# Binding around a tryptophan on a bacterial heptosyltransferase

A tryptophan on a beta strand lay at the center of the site, with an arginine, two histidines and a tyrosine spread around it. This surface belonged to the target, a bacterial autotransporter strand-loop-strand O-heptosyltransferase, and the binder was an 86-residue miniprotein. Every complex here was modeled, and every outcome was predicted from those models rather than measured.

Target sequence: MGLFFKGDTDHQPYDFRQVGLHHTAGYILGVDPQESAPRLPEDLPREIAEPYVCIATKATTLAKMWNNGYGWDLVVDHLKQLGYRVLCIDKERIQGLGHVWSQIPHDAEDFTGDRPLLERAAMLRHAEFFVGLSSGLSWLAWSAGTPVVMISGFTLPTNEFATPYRVINTHACHACWNAMDTEFDHKDYFWCPRHKGTEQAYECTRAITGQQVINVIERLRKDLQLTAPNEQKK

Starting binder sequence: MVEKLLNFLSKRIPKSLLKKALKYLKMAEKEFGEDFKRFAEFVLNNAKKAKVKFDEEFVFIIVGNEESHGKLLLDFKNGQVYLQIQ

Predicted structure:
């Protein structure tokens, strides 16, 4: 998924479905999310009555994934313990190969599939919040007005729409996408310019723990005064 | 090791999936070698805490925690096996 200005200075024609997942796409769409975010219908239907959270765990390259091997499982366990339904809304059920892959977390519900964009927007609009990656579903959640917890190590927070719930470890390897001496290779599934082929590969997200994300989720819930289903029963 | 893990699965998935599960466990043993053996031993030593999820397209086994865990996916739909062990 790559979009470039034709002639380097001209605006490119764009297809909204193809451009929503990358910083280059954001630039092509006019760069200021507050000014250029696509409008979504105000009357998107709510299909799920219970309180729920949406997650998206998959990406087209390892640099974009959360590479902590149990982190999603801890996050989902936490959300389920609070009483939320947890819906995995990725397009793909599984992404990756061999020892390096991502699946729907065990306790999450499978809402994966190639679904209409407005259906996804409706699911996100009515979610309590969304937990995801630097990808198009996070951008869609933001456009729907849904609070976003975003996990990304290879980009600086300034490369995405503003969210106070951005998870990054600045004391570990991070922000390769922003580095002056590297260029992101969208064709290389294993892109990791500083550590590829070593045990430190993808440490930018491998070092983000499940507990770190849980702490950010709890800050979000406190800030927004979200009472979880099981908290109401006490 | 394959047979022991199949026996573990026989108590947790429908009989209709066991023939496929056996085929894919053998694939995982061949592809992952010693890592598969480590995974199988970890599952068997922690069988009460292991979780299994399945449907007609897959069997998934997960055991452990953030510091020490194993995950095995037998993906019938795509004809693939996937393993994580830490």
């Amino acid at each position: 998924m790559g979009l470039f200005f034709k002639g380097d200075t001209d605006h490119q024609p764009y297809d909204f479905r193809q451009v929503g997942l990358h910083h280059t796409a954001g630039y092509i769409l006019g760069v200021d999310p507050q000014e250029s975010a696509p409008r979504l219908p105000e009357d998107l239907p709510r299909e799920i009555a219970e309180p729920y959270v949406c997650i998206a765990t998959k990406a087209t390259t390892l640099a974009k994934m959360w590479n902590n091997g149990y982190g999603w499982d801890l996050v989902v366990d936490h959300l389920k313990q609070l009483g939320y339904r947890v819906l995995c809304i990725d397009k793909e059920r599984i992404q990756g190969l061999g020892h390096v892959w991502s699946q729907i977390p065990h306790d999450a519900e499978d809402f994966t599939g190639d679904r209409p964009l407005l259906e996804r927007a409706a699911m996100l609009r009515h979610a309590e919040f969304f937990v995801g990656l630097s990808s198009g579903l996070s951008w869609l959640a933001w456009s729907a007005g849904t609070p976003v917890v975003m996990i990304s190590g290879f980009t600086l927070p300034t490369n995405e729409f503003a969210t106070p719930y951005r998870v990054i470890n600045t004391h570990a390897c991070h922000a390769c996408w922003n580095a002056m001496d590297t260029e992101f290779d969208h064709k290389d599934y294993f892109w990791c310019p500083r550590h590829k082929g070593t045990e430190q590969a993808y440490e930018c997200t491998r070092a983000i723990t499940g507990q770190q994300v849980i702490n950010v989720i709890e800050r979000l819930r406190k800030d927004l005064q979200l009472t979880a289903p099981n908290e109401q029963k006490k | 090791m394959v047979e022991k893990l199949l026996n573990f699965l026989s108590k947790r998935i429908p009989k209709s999936l066991l023939k496929k599960a056996l085929k894919y466990l053998k694939m995982a043993e061949k592809e992952f070698g010693e890592d598969f053996k480590r995974f199988a031993e970890f599952v068997l030593n922690n069988a009460k805490k292991a979780k299994v999820k399945f449907d007609e397209e897959f069997v998934f086994i997960i055991v452990g925690n953030e510091e020490s865990h194993g995950k095995l996916l037998l993906d019938f739909k795509n004809g693939q096996v996937y393993l994580q062990i830490q």

The binder laid four strands against the site. Each mutant was made from the baseline, the best design up to that point.

## The tryptophan and its neighboring loop

The first swap, F60→L, changed a phenylalanine on the binder's second strand that rested against target W101, Q103 and H106. The mutant scored below the baseline. Leucine only grazed those residues, suggesting that it lacked the reach and flat face of the ring.

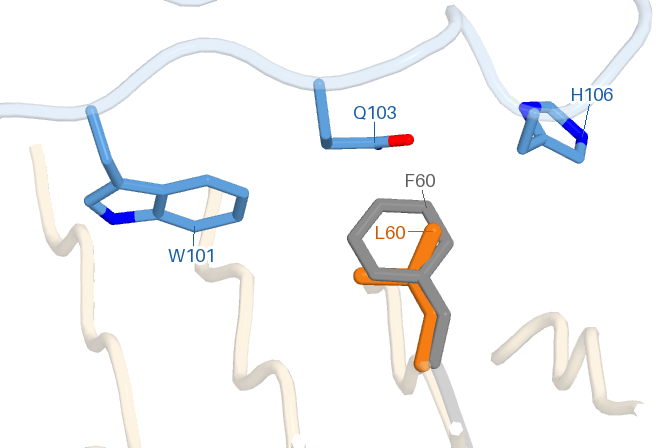
F60→L beside target W101, Q103 and H106, with the old side chain in gray, the new one in orange and target residues in blue. Dashes in these pictures mark polar contacts in a single prediction; some don't hold up in repeat predictions, and the text doesn't count them.

E31→R reversed a charge on the binder's second helix, where glutamate had just brushed target G98. The ranking hardly moved, and the swap was not kept. Arginine found no lasting partner, so this position probably lay too far out for its charge to matter.

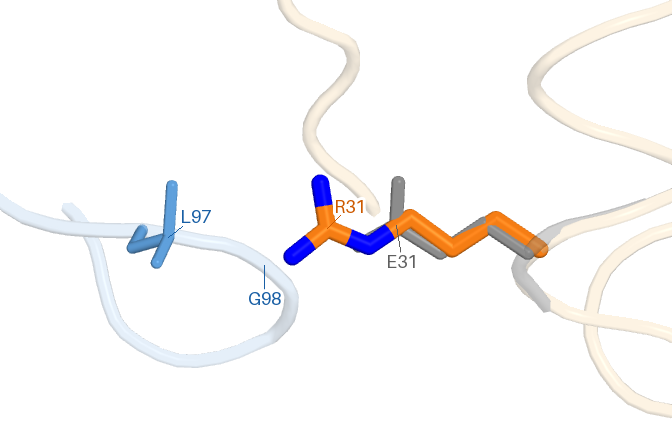
E31→R near target L97 and G98.

The next mutant combined F32→L, L73→A and D75→A. Binder F32 had lain against target G98 and H99, binder L73 against target I94 and W101, and binder D75 against target I94. Together the swaps were predicted to be harmless, but offered no gain and were set aside. A73 still touched W101, while L32 and A75 scarcely reached H99 and I94, respectively. The lost packing may have been worth little, although opposing effects could have canceled.

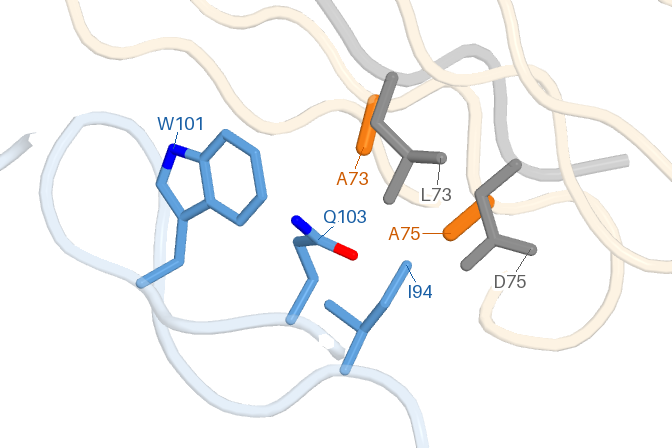
L73→A and D75→A with target I94, W101 and Q103.

F32→Y, E57→D and Q84→A also came together. Besides the contact of binder F32 with target G98 and H99, they involved a salt bridge from binder E57 to target R93, and binder Q84, which leaned on target W101 and hydrogen-bonded to its backbone. The calculation disfavored this mutant. The binder could not be placed reliably, so neither a particular contact nor a single swap could be blamed.

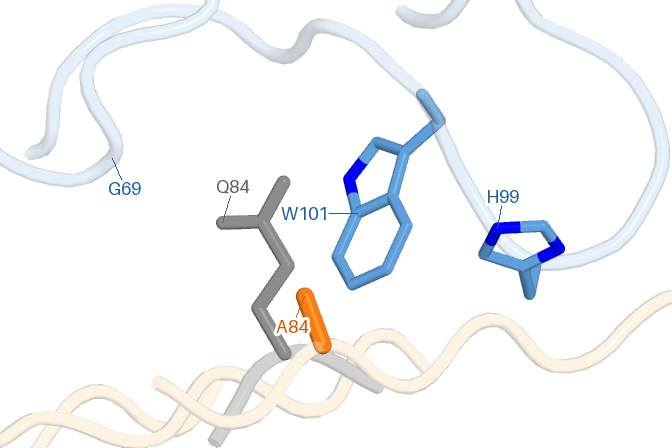
Q84→A with target G69, H99 and W101.

Another mutant carried K53→R, K71→Y and L83→W. Binder K53 had touched target H106 and hydrogen-bonded to the backbone of H106 and A108. Binder K71 had bonded to the backbone of target G69, paired with target D73 and lain along W101. Binder L83 had used its own backbone to bond to target G98 and W101. The predicted loss was large, and the model settled on no trustworthy arrangement. Losing the lysine's charge or adding bulky rings might have been responsible, but the combination could not separate these causes.

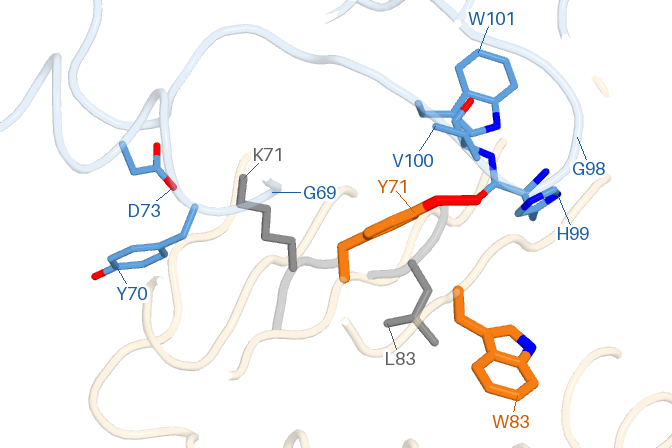
K71→Y and L83→W among target G69, Y70, D73, G98, H99 and W101.

## The flanks of the sheet

I62→Q put an amide on the second strand, where isoleucine had sat against target Y70 and H106. This mutant ranked level with the baseline, which was still the starting design. Glutamine traded that packing for a hydrogen bond to target D73, and binder E66 lost its bond to target N68. The exchange appeared to be roughly even.

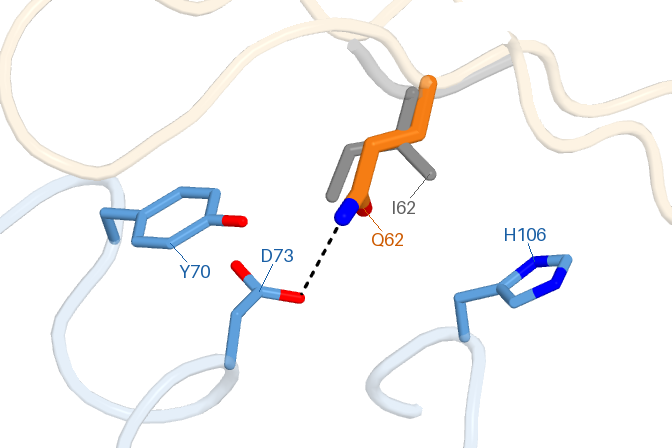
I62→Q with target Y70, D73 and H106.

K53→R was then tried alone, replacing the lysine that held the backbone of target H106 and A108. It was predicted to be harmless and was not adopted. Arginine kept those bonds, added others to the backbone of target I104 and P105, and rested against I104 and H106. Extra hydrogen bonds need not help, since polar groups must give up water to form them. The result also pointed toward K71→Y, L83→W or an interaction among the swaps as the source of the earlier large loss.

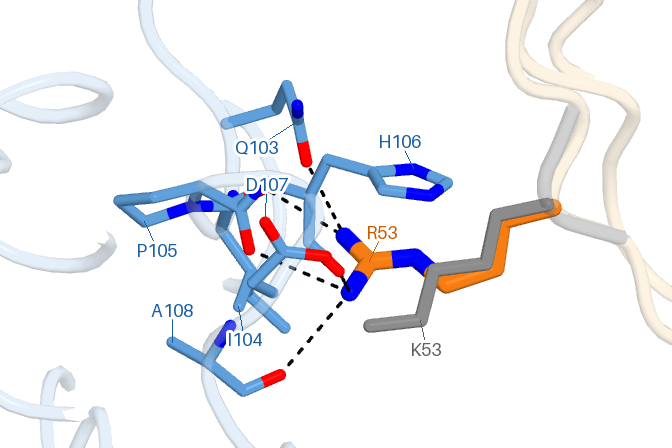
K53→R beside the target stretch from Q103 to A108.

On the fourth strand, Y82→H shrank a ring that had covered target I94, L97 and W101. The calculation showed no preference, so tyrosine stayed. Histidine remained against L97 and W101 and bonded to the backbone of target G98. That bond may have offset the loss of the I94 contact and of the bond between binder E66 and target N68.

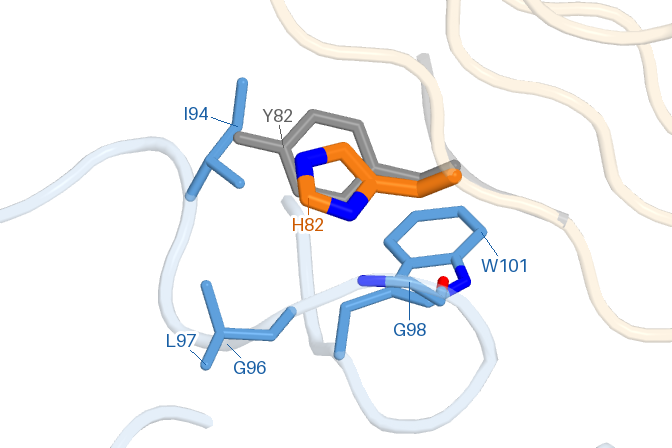
Y82→H with target I94, G96, L97, G98 and W101.

I62→T returned to the isoleucine beside target Y70 and H106. The mutant scored above the baseline and replaced it. Threonine stayed against H106 and also hydrogen-bonded to it. Branched like isoleucine, it probably suited the strand while holding a hydroxyl next to the histidine, whereas the longer glutamine had left H106 for another partner.

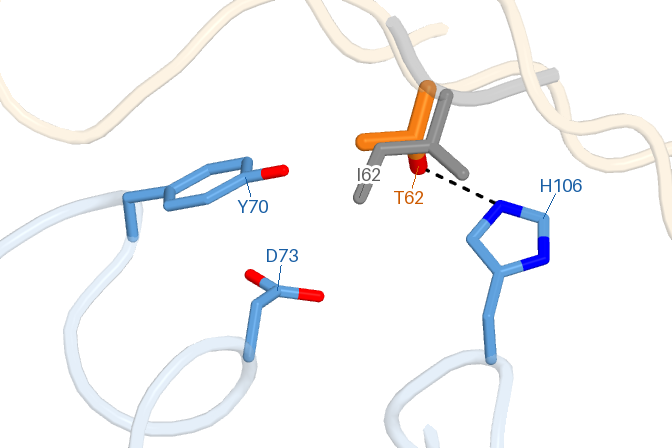
I62→T with target Y70, D73 and H106.

## The rim of the site

With T62 in place, H69→Y enlarged a binder ring that lay on target G69 and Y70. Neither gain nor loss was predicted, and the baseline stood. Tyrosine touched the same residues, suggesting that either ring could supply this packing.

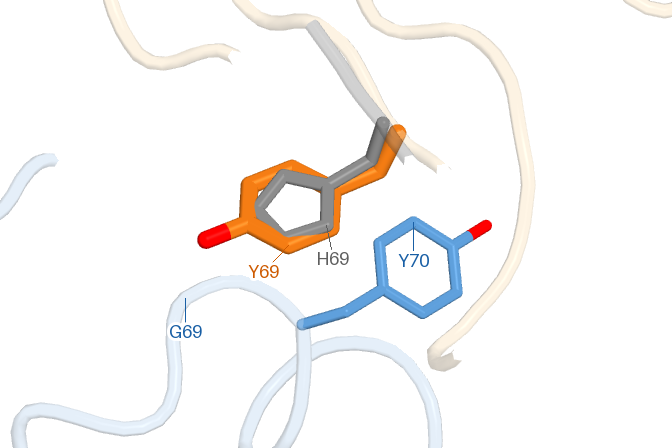
Binder H69→Y against target G69 and Y70.

K51→Q removed the charge from a first-strand lysine that touched target H106 and formed a salt bridge with target D107. This mutant ranked lower. Glutamine still met H106, but the bridge was gone. Binder K53 also lost its bond to target A108, while binder F60 lost its packing and T62 its hydrogen bond with H106. The charge pair therefore seemed to hold this part of the sheet in position.

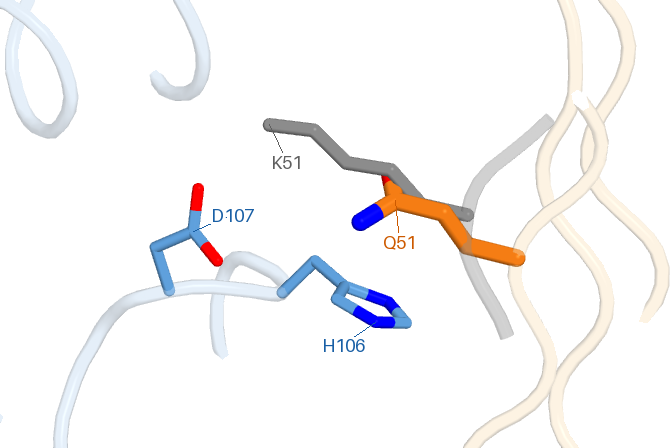
K51→Q with target H106 and D107.

E66→D shortened a binder loop residue that, in this baseline, touched target N68, Y70, L74 and T209 and hydrogen-bonded to N68 and the backbone of G210. The mutant scored about even and was not carried forward. Aspartate retained only the contact with L74, so the glutamate's wider reach had probably contributed little, as is common for a flexible side chain at an edge.

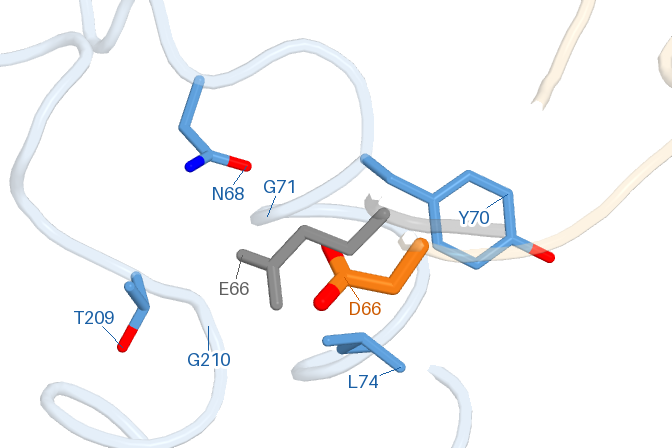
E66→D near target N68, Y70, L74, T209 and G210.

## The middle strands and their surroundings

L73→D placed an acid on the binder's third strand, where leucine had rested on target I94 and W101. The swap was predicted to be helpful, and the mutant became the baseline. Binder D73 kept both contacts while adding a salt bridge to target R93 and a hydrogen bond to target Q103. Elsewhere, binder D35 went from bonding with target H99 to resting against it, the backbone of binder L83 gained a bond to H99, and binder T62 lost its bond to target H106. The new polar partners were the likely source of the gain. Alanine had been tolerated here alongside other swaps, which also suggested that leucine's bulk was dispensable.

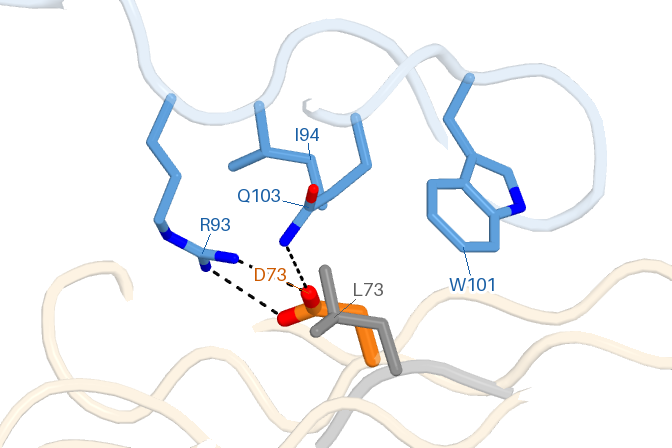
Binder L73→D with target R93, I94, W101 and Q103.

K19→E, A21→V and H69→Y were made together. Binder K19 and A21, on the second helix, had no persistent contact with the target, while binder H69 lay on target G69 and Y70. The calculation favored the mutant, and all three swaps entered the baseline. The helix positions remained out of contact. Y69 kept the packing and added a hydrogen bond to the backbone of target G69, binder T62 regained its bond to target H106, and binder E66 came away from target Y70. Those bonds may have helped, but H69→Y alone had been neutral on an earlier baseline, so no single swap could be credited.

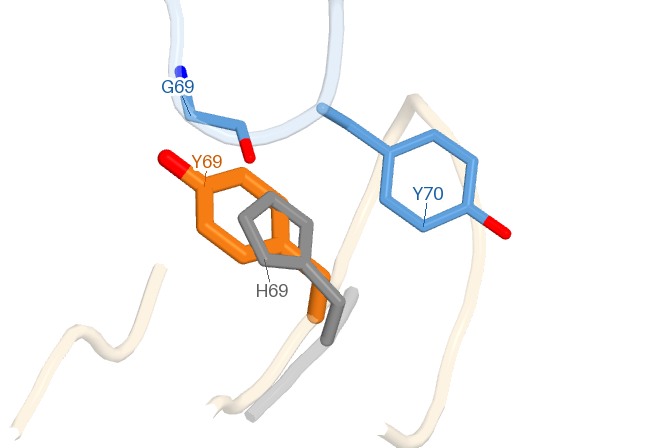
Binder H69→Y beside target G69 and Y70.

The next mutant joined F58→Y, F60→Y and N65→T. Binder F58 had leaned on target R93, binder F60 on target W101, Q103 and H106, and binder N65 had only skimmed target Y70. A loss was predicted. The new side chains kept the same contacts, so these did not explain it. Farther away, binder K51 gained a bridge to target D77 and binder K53 gained bonds to the backbone of target I104 and P105. Meanwhile binder F32 left target G98, and binder G64 and K71 lost their bonds to target Y70 and G69, respectively. The sheet may have settled less favorably, though the swap responsible was not isolated.

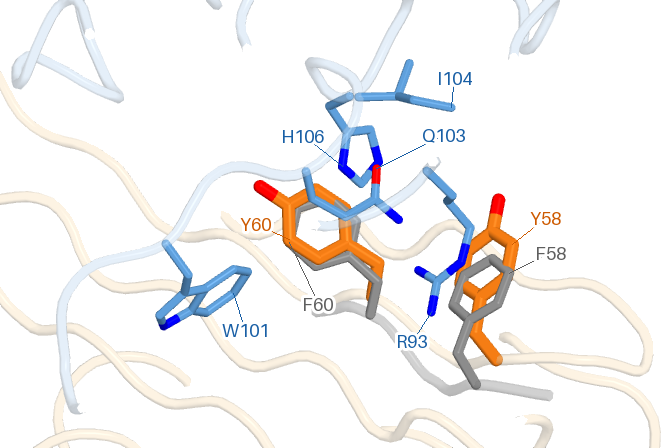
F60→Y and F58→Y with target R93, W101, Q103, I104 and H106.

K71→R changed the binder lysine that bonded to the backbone of target G69, paired with target D73 and lay along target W101. The mutant scored below the baseline. Arginine turned instead to target Q103 and the backbone of I104, and the binder shifted. Binder K51 reached target D77 and binder Q86 reached the backbone of target G69, but binder F58 came off R93 and F60 came off W101 and Q103. Positive charge alone was apparently insufficient, perhaps because arginine's broad tip could not fit where the lysine had.

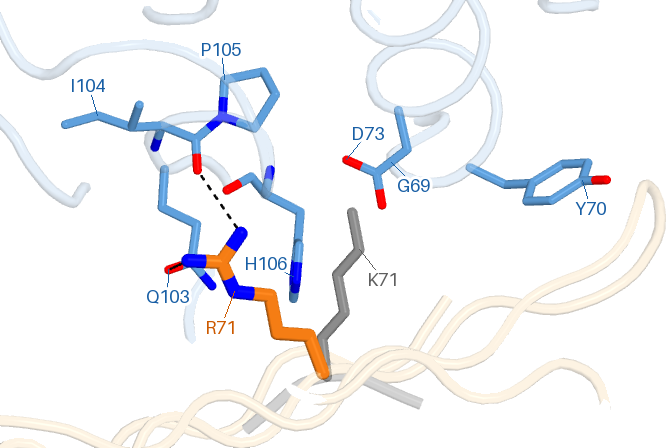
K71→R with target G69, Y70, D73, Q103, I104 and H106.

F54→E replaced a first-strand phenylalanine that had no regular contact with the target. The ranking was essentially unchanged, and the baseline was retained. Glutamate made no stable contact either. Side chains alternate faces along a strand, so this neighbor of binder K53 probably pointed away from the site.

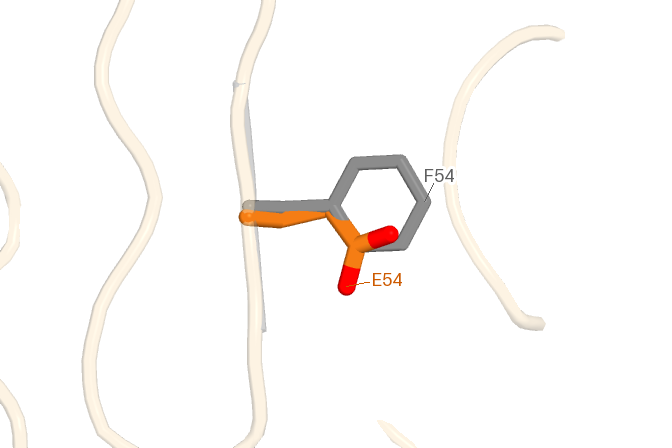
F54→E on the binder, with no target residue close enough to be drawn.

## The whole interface

The best design carried K19→E, A21→V, I62→T, H69→Y and L73→D. It ranked far higher than the starting design, and its interface was modeled with confidence.

Final binder sequence: MVEKLLNFLSKRIPKSLLEKVLKYLKMAEKEFGEDFKRFAEFVLNNAKKAKVKFDEEFVFITVGNEESYGKLDLDFKNGQVYLQIQ

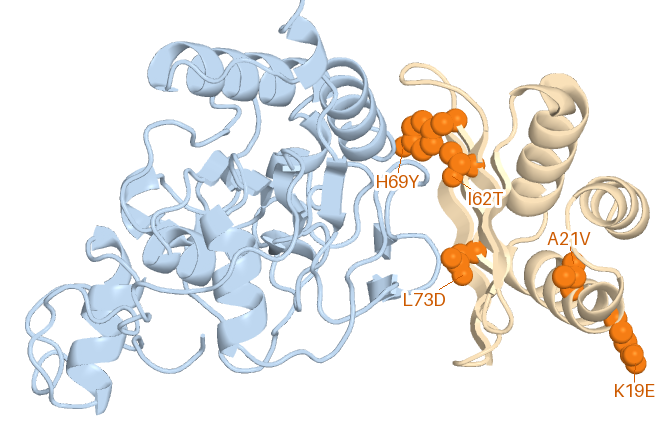
The final complex, with the target in pale blue, the binder in pale orange and side chains that differ from the start as orange spheres.

The predictions favored a sheet that combined aromatic packing with precisely placed polar groups. They preferred phenylalanine at binder position 60, across target W101, Q103 and H106, with lysine at 51 for target D107 and lysine at 71 for target G69, D73 and W101. The gains traced to single swaps came from short polar side chains: threonine at binder 62 beside target H106, and aspartate at binder 73 beside target R93 and Q103. Either histidine or tyrosine served at binder 69 and 82. The best design also kept the bonds from binder L83 and Q84 to the target's G98 to W101 segment, although neither position was tested alone.

The calculation disfavored shrinking binder F60 to leucine, neutralizing K51 and exchanging K71 for arginine, as well as the combinations that put tyrosines at 58 and 60, placed large rings at 71 and 83, or removed the Q84 side chain. Extra contacts at the rim brought no predicted gain by themselves, and new hydrogen bonds were favored chiefly when the side chain making them also stayed against target W101 or H106.